A binding site that mixes exposed aromatic and aliphatic side chains with charged ones poses two chemical problems at once: a binder must cover the nonpolar surface while leaving no polar group stranded without water or a partner. The site considered here lies on a largely helical surface of an XRE family transcriptional regulator from Vibrio, and the binder is a nanobody. All structures and binding effects described are computed, and none has been measured.

Target sequence: MTDKKKPAETLSVYLDKWGVKITEVVEVSGRTRSTVDEWWRRQDLAMLDMAVSAIIFNTAVTQKAKNFAIRRKLGA

Starting nanobody: QVQLVESGGGLVQAGGSLRLSCAASGSISNYIGMGWYRQAPGKQRELVAAILISGFTIYADSVKGRFTISRDNAKNTVYLQMNSLKPGDTAVYYCNLGLKEGGRRQNYWGQGTQVTVSS

The two are predicted to dock like this:
């Protein structure tokens, strides 16, 4: 499982493919920038893609990227 | 320019199923995702389901377990399989296509297809 083509790609570049800025991910998720950077570092694409979906389709921006409960608060 | 063509709407009895299709044509390089919205009379348009080009999907809580969104990359077509339909699912269903153009997100809408669920 090592097929991470991450070396040539930064979080900003990844999000730009979606037309999304890091600040939008921070805002919609309600997390710190550091936490969002950690998602990228760990390649937690599920967390990032949920935020991206909310931004592109405007579904959770209003209500609740918190239901983005996927964060499941594993760190709880 | 992008054109979206929805099909598959109609009248169905409660408990029945329908499959909506949305085919996108035109220049769709930089496609980022597609989704289905619905709007019932007197209500605001709401997202039903969406699928990113990565395959990631999201659903409204009211349809989870009953509706499935899927995509045929070869045809630039998205489908919405709607099972166990209820009268409350009655609405005009709109396809939406997300693109990145000139560094900006753009969303395109279809004309809508009516779904009517009789009790």
């Amino acid at each position: 499982m090592t097929d991470k083509k991450k070396p040539a790609e930064t979080l900003s570049v990844y999000l730009d493919k979606w037309g999304v800025k890091i600040t939008e991910v921070v805002e919609v998720s309600g997390r710190t920038r550091s936490t969002v950077d950690e998602w990228w570092r760990r390649q937690d694409l599920a967390m990032l893609d949920m935020a991206v979906s909310a931004i592109i389709f405007n579904t959770a921006v209003t209500q609740k990227a918190k239901n983005f409960a996927i964060r499941r608060k594993l760190g709880a | 320019q992008v054109q979206l063509v929805e099909s598959g709407g109609g009248l169905v009895q409660a408990g029945g199923s329908l499959r909506l299709s949305c085919a996108a044509s035109g220049s769709i390089s930089n496609y980022i995702g597609m989704g289905w919205y619905r709007q019932a009379p007197g209500k605001q348009r709401e997202l039903v389901a969406a699928i990113l080009i990565s395959g990631f999907t999201i659903y409204a809580d009211s349809v989870k377990g009953r509706f499935t969104i899927s995509r045929d990359n070869a045809k630039n077509t998205v489908y919405l399989q709607m099972n166990s339909l209820k009268p409350g699912d009655t609405a005009v269903y709109y396809c939406n296509l997300g693109l990145k153009e000139g560094g900006r997100r753009q969303n395109y809408w279809g004309q809508g297809t009516q779904v009517t669920v009789s009790s």

Numbering runs sequentially along each chain, not by an antibody scheme, and residues belong to the binder unless assigned to the target. Initially, CDR1 and CDR2 meet target W18, CDR2 also covers target D49, M50 and S53, and framework residues Y37 and L47 join A50 around target F57. CDR3 reaches target D16 and E24. Each trial is compared with the baseline, the best design up to that point.

The first trial is I32→L/I53→S. In CDR1, I32 rests against target W18 and I56, while I53 in CDR2 also contacts that tryptophan. The variant is predicted to bind better and becomes the baseline. Leucine keeps both contacts, and serine only grazes the ring. Leucine may fit better, or position 53 may benefit from a smaller, polar residue.

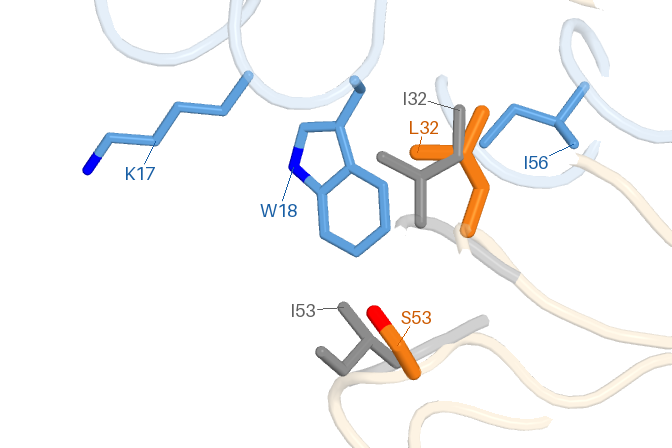
I32→L/I53→S beside target K17, W18 and I56, with old side chains gray, new ones orange and target residues blue. Here and below, any dashes link polar atoms that lie close in one sampled model; the description keeps to bonds found in a majority of the models.

In A50→Y/Y59→E, both in CDR2, the alanine lies against target F57 and the tyrosine has no consistent contact. The pair is expected to reduce affinity sharply and is dropped. No reliable binding geometry emerges, though a phenol ring plausibly overfills the space that a methyl group occupied.

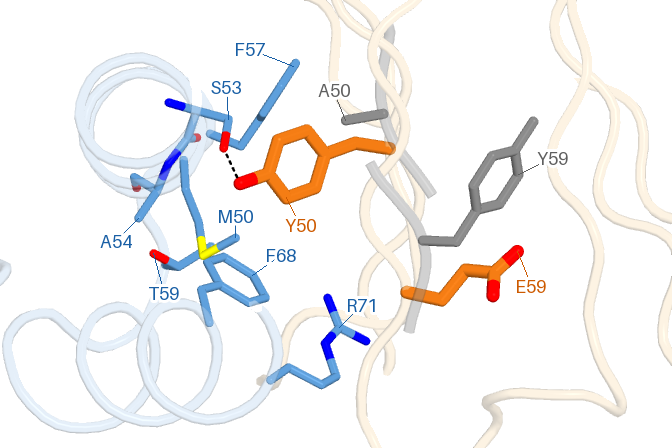
A50→Y/Y59→E with target S53, F57 and T59.

L32→Q/G35→E replaces the leucine on target W18 and I56, along with a CDR1 glycine that brushes target F57. Much worse binding is predicted, so the baseline stands. The complex cannot be placed with confidence; polar groups beside these hydrophobic residues would presumably shed water without compensation.

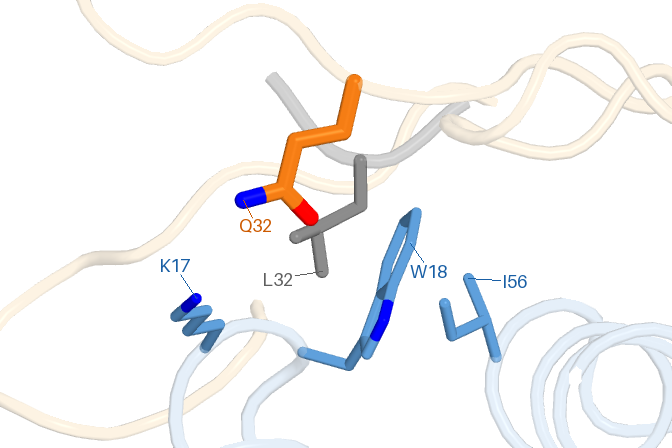
L32→Q near target W18 and I56, with the variant overlaid on the baseline pose.

L32→P/S53→A/N107→S alters the same leucine, the serine grazing target W18, and a CDR3 asparagine that hydrogen-bonds to the backbone of target I56. The combination is expected to hurt badly and is discarded. The pose is uncertain, and although proline could distort CDR1, no single substitution can be blamed.

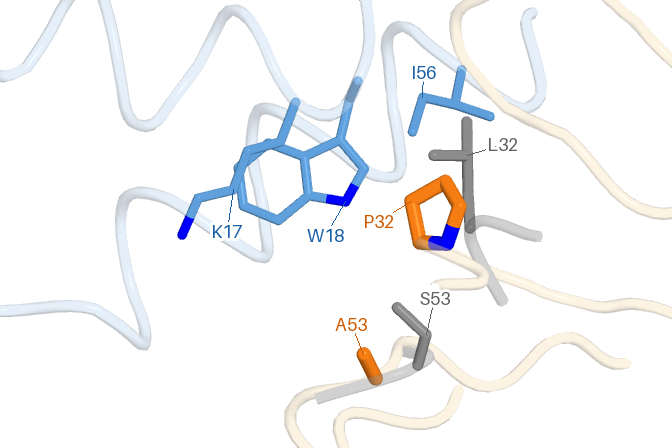
L32→P/S53→A near target K17, W18 and I56.

G98→V/K100→P acts on CDR3. G98 lightly touches target I56, while K100 contacts target G19 and holds target D16 by a salt bridge and a backbone hydrogen bond. This variant is predicted to bind worse and is not kept. Valine packs against target I56, but proline finds no steady partner, and N107 loses its hydrogen bond. Proline may constrain the loop while replacing none of lysine's interactions.

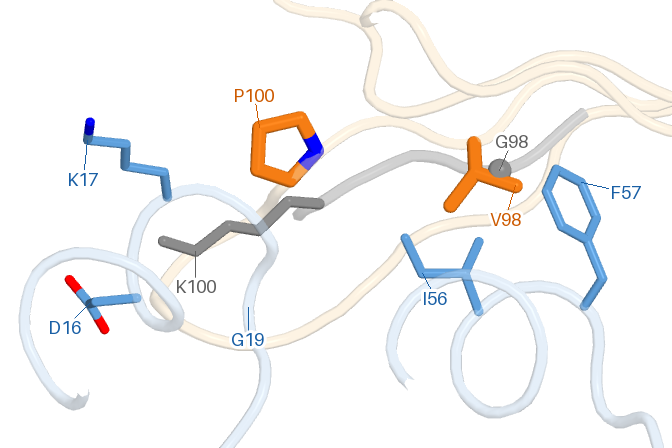
G98→V/K100→P with target D16, G19 and I56.

In G33→A/S53→I/I58→L, G33 and S53 skim target F57 and W18 respectively, and I58 rests on target S53. A large loss of affinity is expected, leaving the baseline unchanged. Alanine contacts target I56 and F57 and isoleucine regains target W18, but the pose shifts, loosening position 58 and separating L52 from target V52. The added bulk may displace the binder instead of filling a gap.

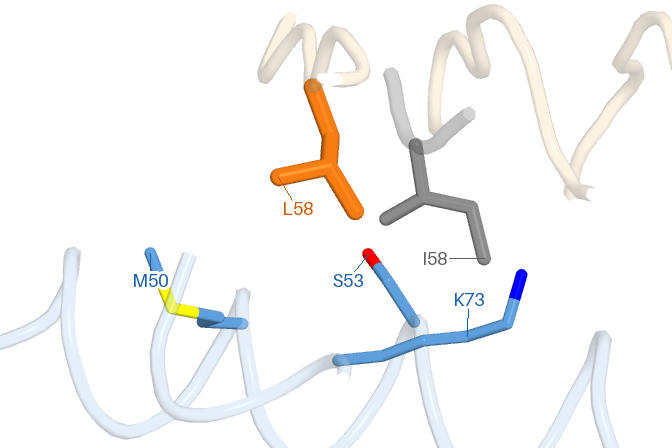
I58→L near target M50 and S53.

S54→R/T57→A changes a CDR2 serine lying against target W18 and a threonine with no lasting contact. The pair is expected to enhance affinity and is carried forward. Arginine stays on the tryptophan and adds a salt bridge to target D49, whereas alanine makes no steady contact. The likely benefit is a side chain long enough to lie along the ring and still reach the carboxylate.

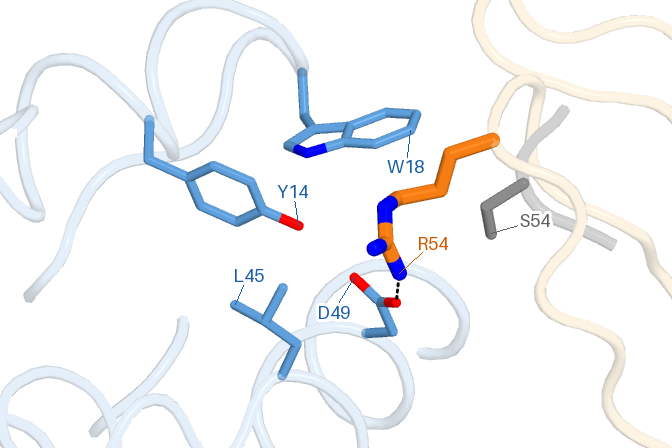
S54→R with target W18, L45 and D49.

L32→D/L52→F/N107→S removes the leucine on target W18 and I56, the asparagine bonded to the target backbone, and L52, which nestles among target W18, D49, V52 and S53. The result is predicted to bind far worse and is set aside. No dependable pose is found. A carboxylate on the hydrophobic patch and a rigid ring in a snug space are both plausible causes.

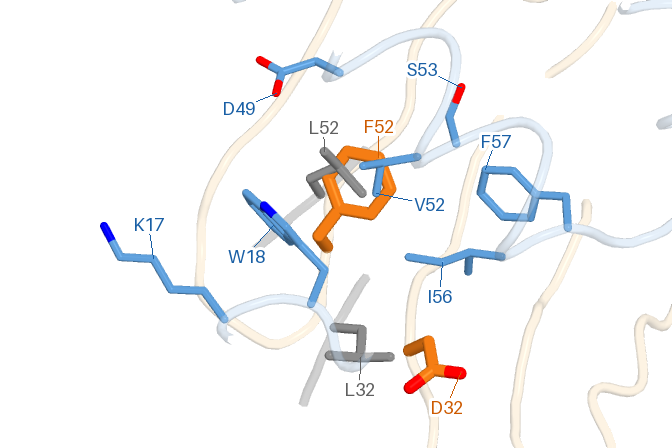
L32→D/L52→F with target W18, D49, V52 and I56.

K100→Y/R105→G replaces two CDR3 cations: the lysine paired with target D16, and the arginine that pairs with target E24 and hydrogen-bonds to the backbone of target G19. These substitutions are expected to hurt greatly and are not retained. The binder's placement becomes uncertain, perhaps because both salt bridges go together and glycine leaves the loop more flexible.

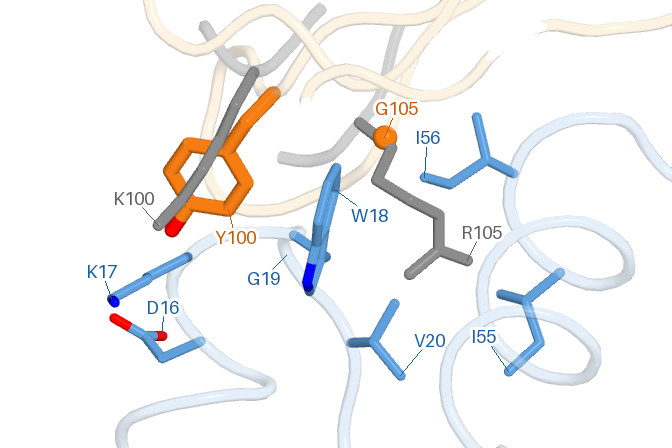
K100→Y/R105→G near target D16 and G19, with the variant overlaid on the baseline pose.

In I58→N/G98→V/K100→L, the isoleucine contacts target M50 and S53, the glycine grazes target I56 and F57, and the lysine holds target D16. Better binding is predicted, making this the new baseline. Valine packs against both hydrophobic residues, leucine lies against target K17, and asparagine only brushes target S53 and R71. Nonpolar packing may outweigh the lost salt bridge and N107 hydrogen bond, both evidently dispensable here. Since V98 also appears in the poorer variant with P100, the accompanying substitutions matter.

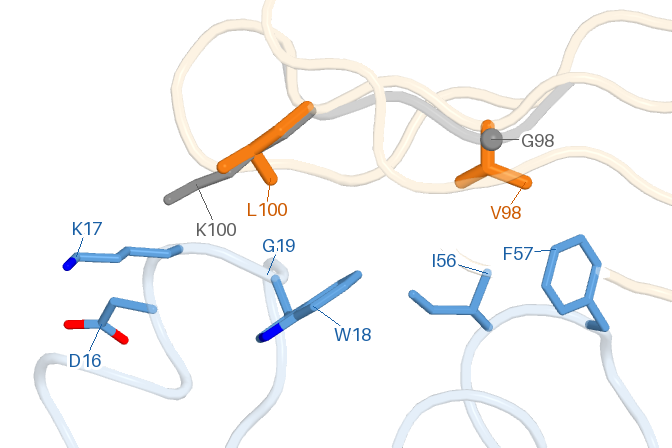
G98→V/K100→L with target D16, K17, I56 and F57, the previous binder overlaid on the new pose.

A50→Q/Y59→W revisits the alanine on target F57 and the tyrosine that lacks a steady contact. The pair is expected to reduce affinity and is dropped. Glutamine keeps the ring contact and hydrogen-bonds to target S53, and tryptophan finds no partner. However, L47 loses target F57 and L32 loses target I56, suggesting that bulk at position 50 disturbs the surrounding packing.

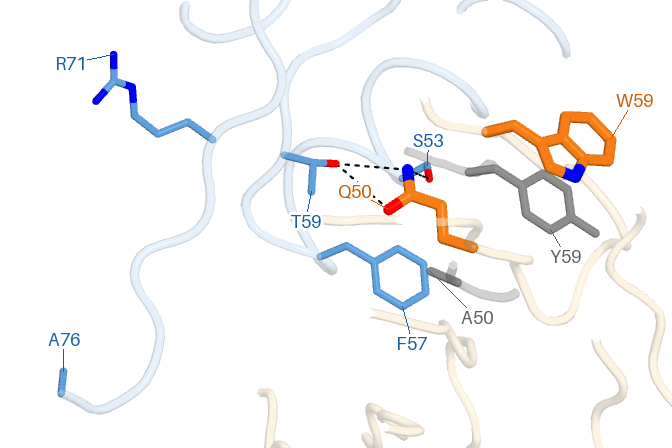
A50→Q/Y59→W with target S53, F57 and T59.

R54→S/V98→G reverts the arginine, now spanning target W18, L45 and D49, and the valine on target I56 and F57. The reversion is predicted to bind worse, so both residues stay. Serine keeps the tryptophan contact and hydrogen-bonds to the aspartate, while glycine scarcely reaches either partner. Loss of the salt bridge, the packing or both probably accounts for this.

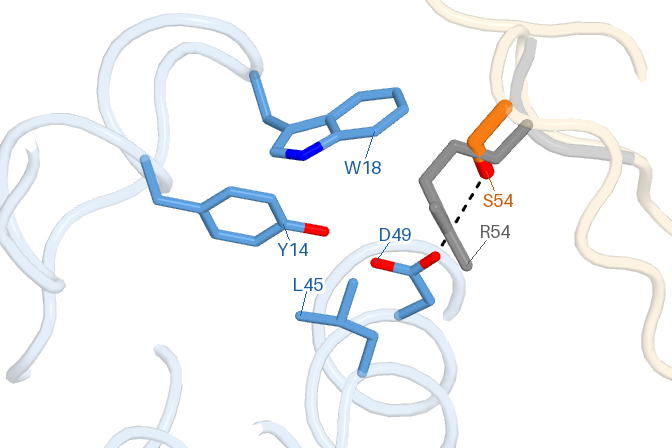
R54→S with target W18, L45 and D49.

L52→R/F56→Y changes the leucine among target W18, D49, V52 and S53, and the CDR2 phenylalanine covering target D49, M50 and S53. Affinity is expected to fall steeply, and the baseline is retained. Both replacements keep those contacts, and R52 adds a salt bridge to target D49 and a hydrogen bond to target S53. Yet R54 loses packing against target L45 and D49, and L32 leaves target I56. Two arginines may crowd one carboxylate, with a further cost for burying polar groups.

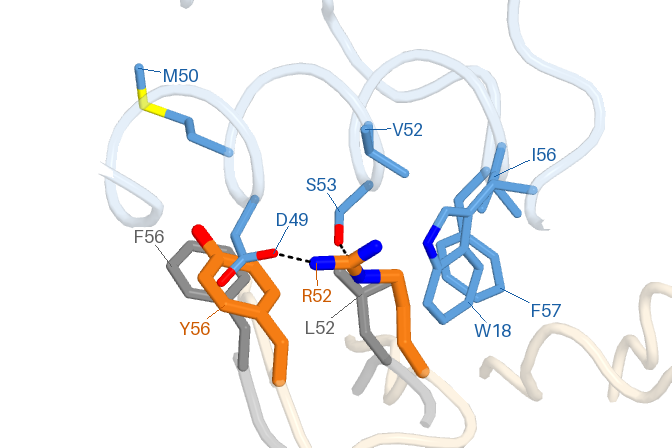
L52→R/F56→Y with target W18, D49, M50 and S53.

L32→W/L52→I replaces the two leucines flanking target W18, which also touch target I56 and V52 respectively. Predicted binding is essentially unchanged, and the leucines remain. Tryptophan barely reaches target W18, isoleucine loses target V52, and Y37 loses its hydrogen bond to the backbone of target F57. New contacts from Y31 to target K17 and W18 may compensate.

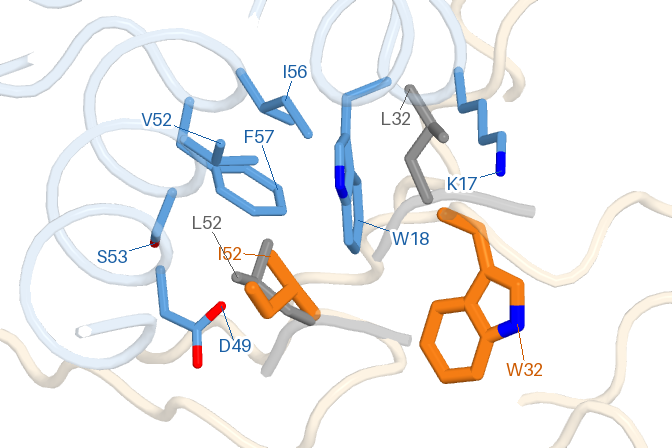
L32→W/L52→I with target K17, W18, V52 and I56.

In Y31→I/L32→A/E101→R, only the leucine has steady contacts, with target W18 and I56. The variant is predicted to bind much worse and is discarded. Alanine keeps the former but not the latter, R54 trades packing on target D49 for contacts with target Y14, and the other replacements engage nothing consistently. Reduced hydrophobic cover may contribute, but the contacts do not fully explain so large an effect.

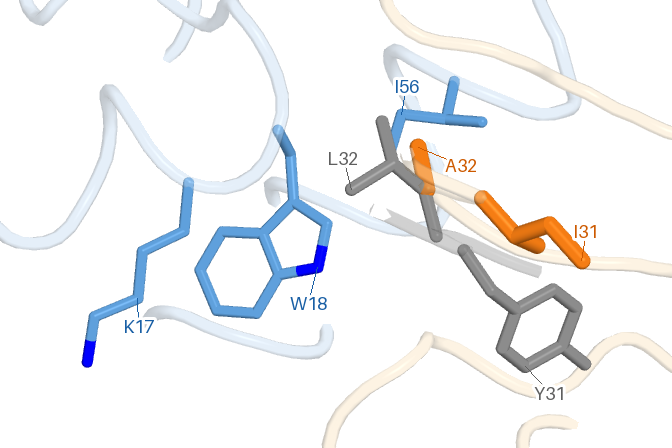
Y31→I/L32→A near target K17, W18 and I56.

R54→H/F56→V shortens the arginine paired with target D49 and the phenylalanine over target D49, M50 and S53. This is expected to hurt severely and is not adopted. Histidine retains target W18 but offers the aspartate a hydrogen bond instead of a salt bridge, and valine only grazes that aspartate. Weaker charge pairing and an uncovered helix face are the likely costs.

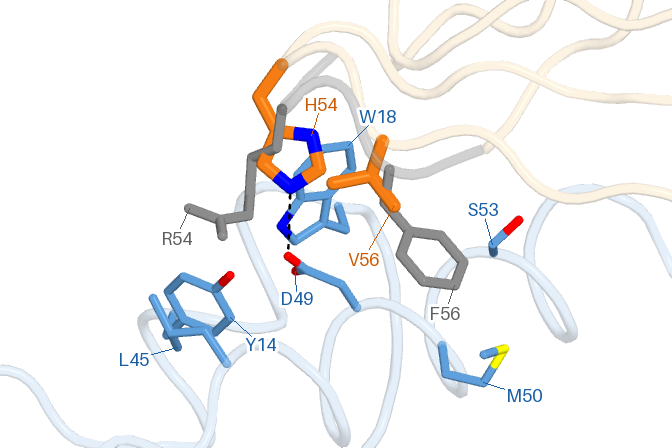
R54→H/F56→V with target W18, D49, M50 and S53.

The best design overall carries I32→L/I53→S/S54→R/T57→A/I58→N/G98→V/K100→L. It is predicted to bind far better than the starting nanobody, with a confidently modelled interface.

Final nanobody: QVQLVESGGGLVQAGGSLRLSCAASGSISNYLGMGWYRQAPGKQRELVAAILSRGFANYADSVKGRFTISRDNAKNTVYLQMNSLKPGDTAVYYCNLVLLEGGRRQNYWGQGTQVTVSS

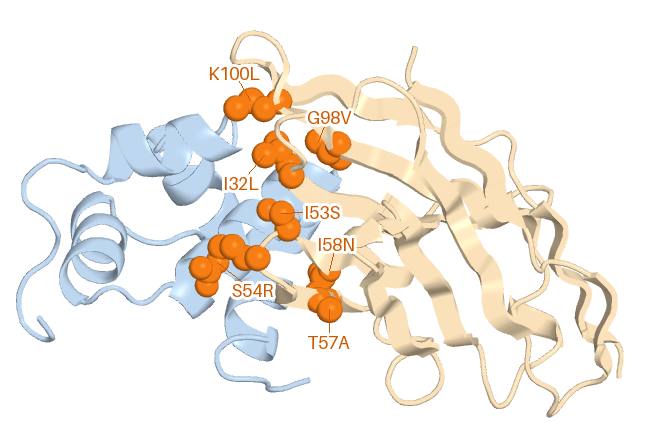
The final complex, with the target pale blue, the binder pale orange and side chains that differ from the start as orange spheres.

The predictions favor a hydrophobic core on target W18, I56 and F57, formed by a sizeable nonpolar residue at 32, a branched aliphatic one at 52, valine at 98 and a small alanine at 50, supported by framework Y37 and L47. Around it, they favor F56 over target M50, L100 against target K17, and arginines at 54 and 105 paired with target D49 and E24. They disfavor polar residues, proline or alanine at 32, bulk at 50, a second cation at 52, and shortening of 54, 56 or 105. Because every trial combines substitutions, these preferences are inferences, but they suggest that an extra hydrogen bond or salt bridge is not worth disturbing the existing packing.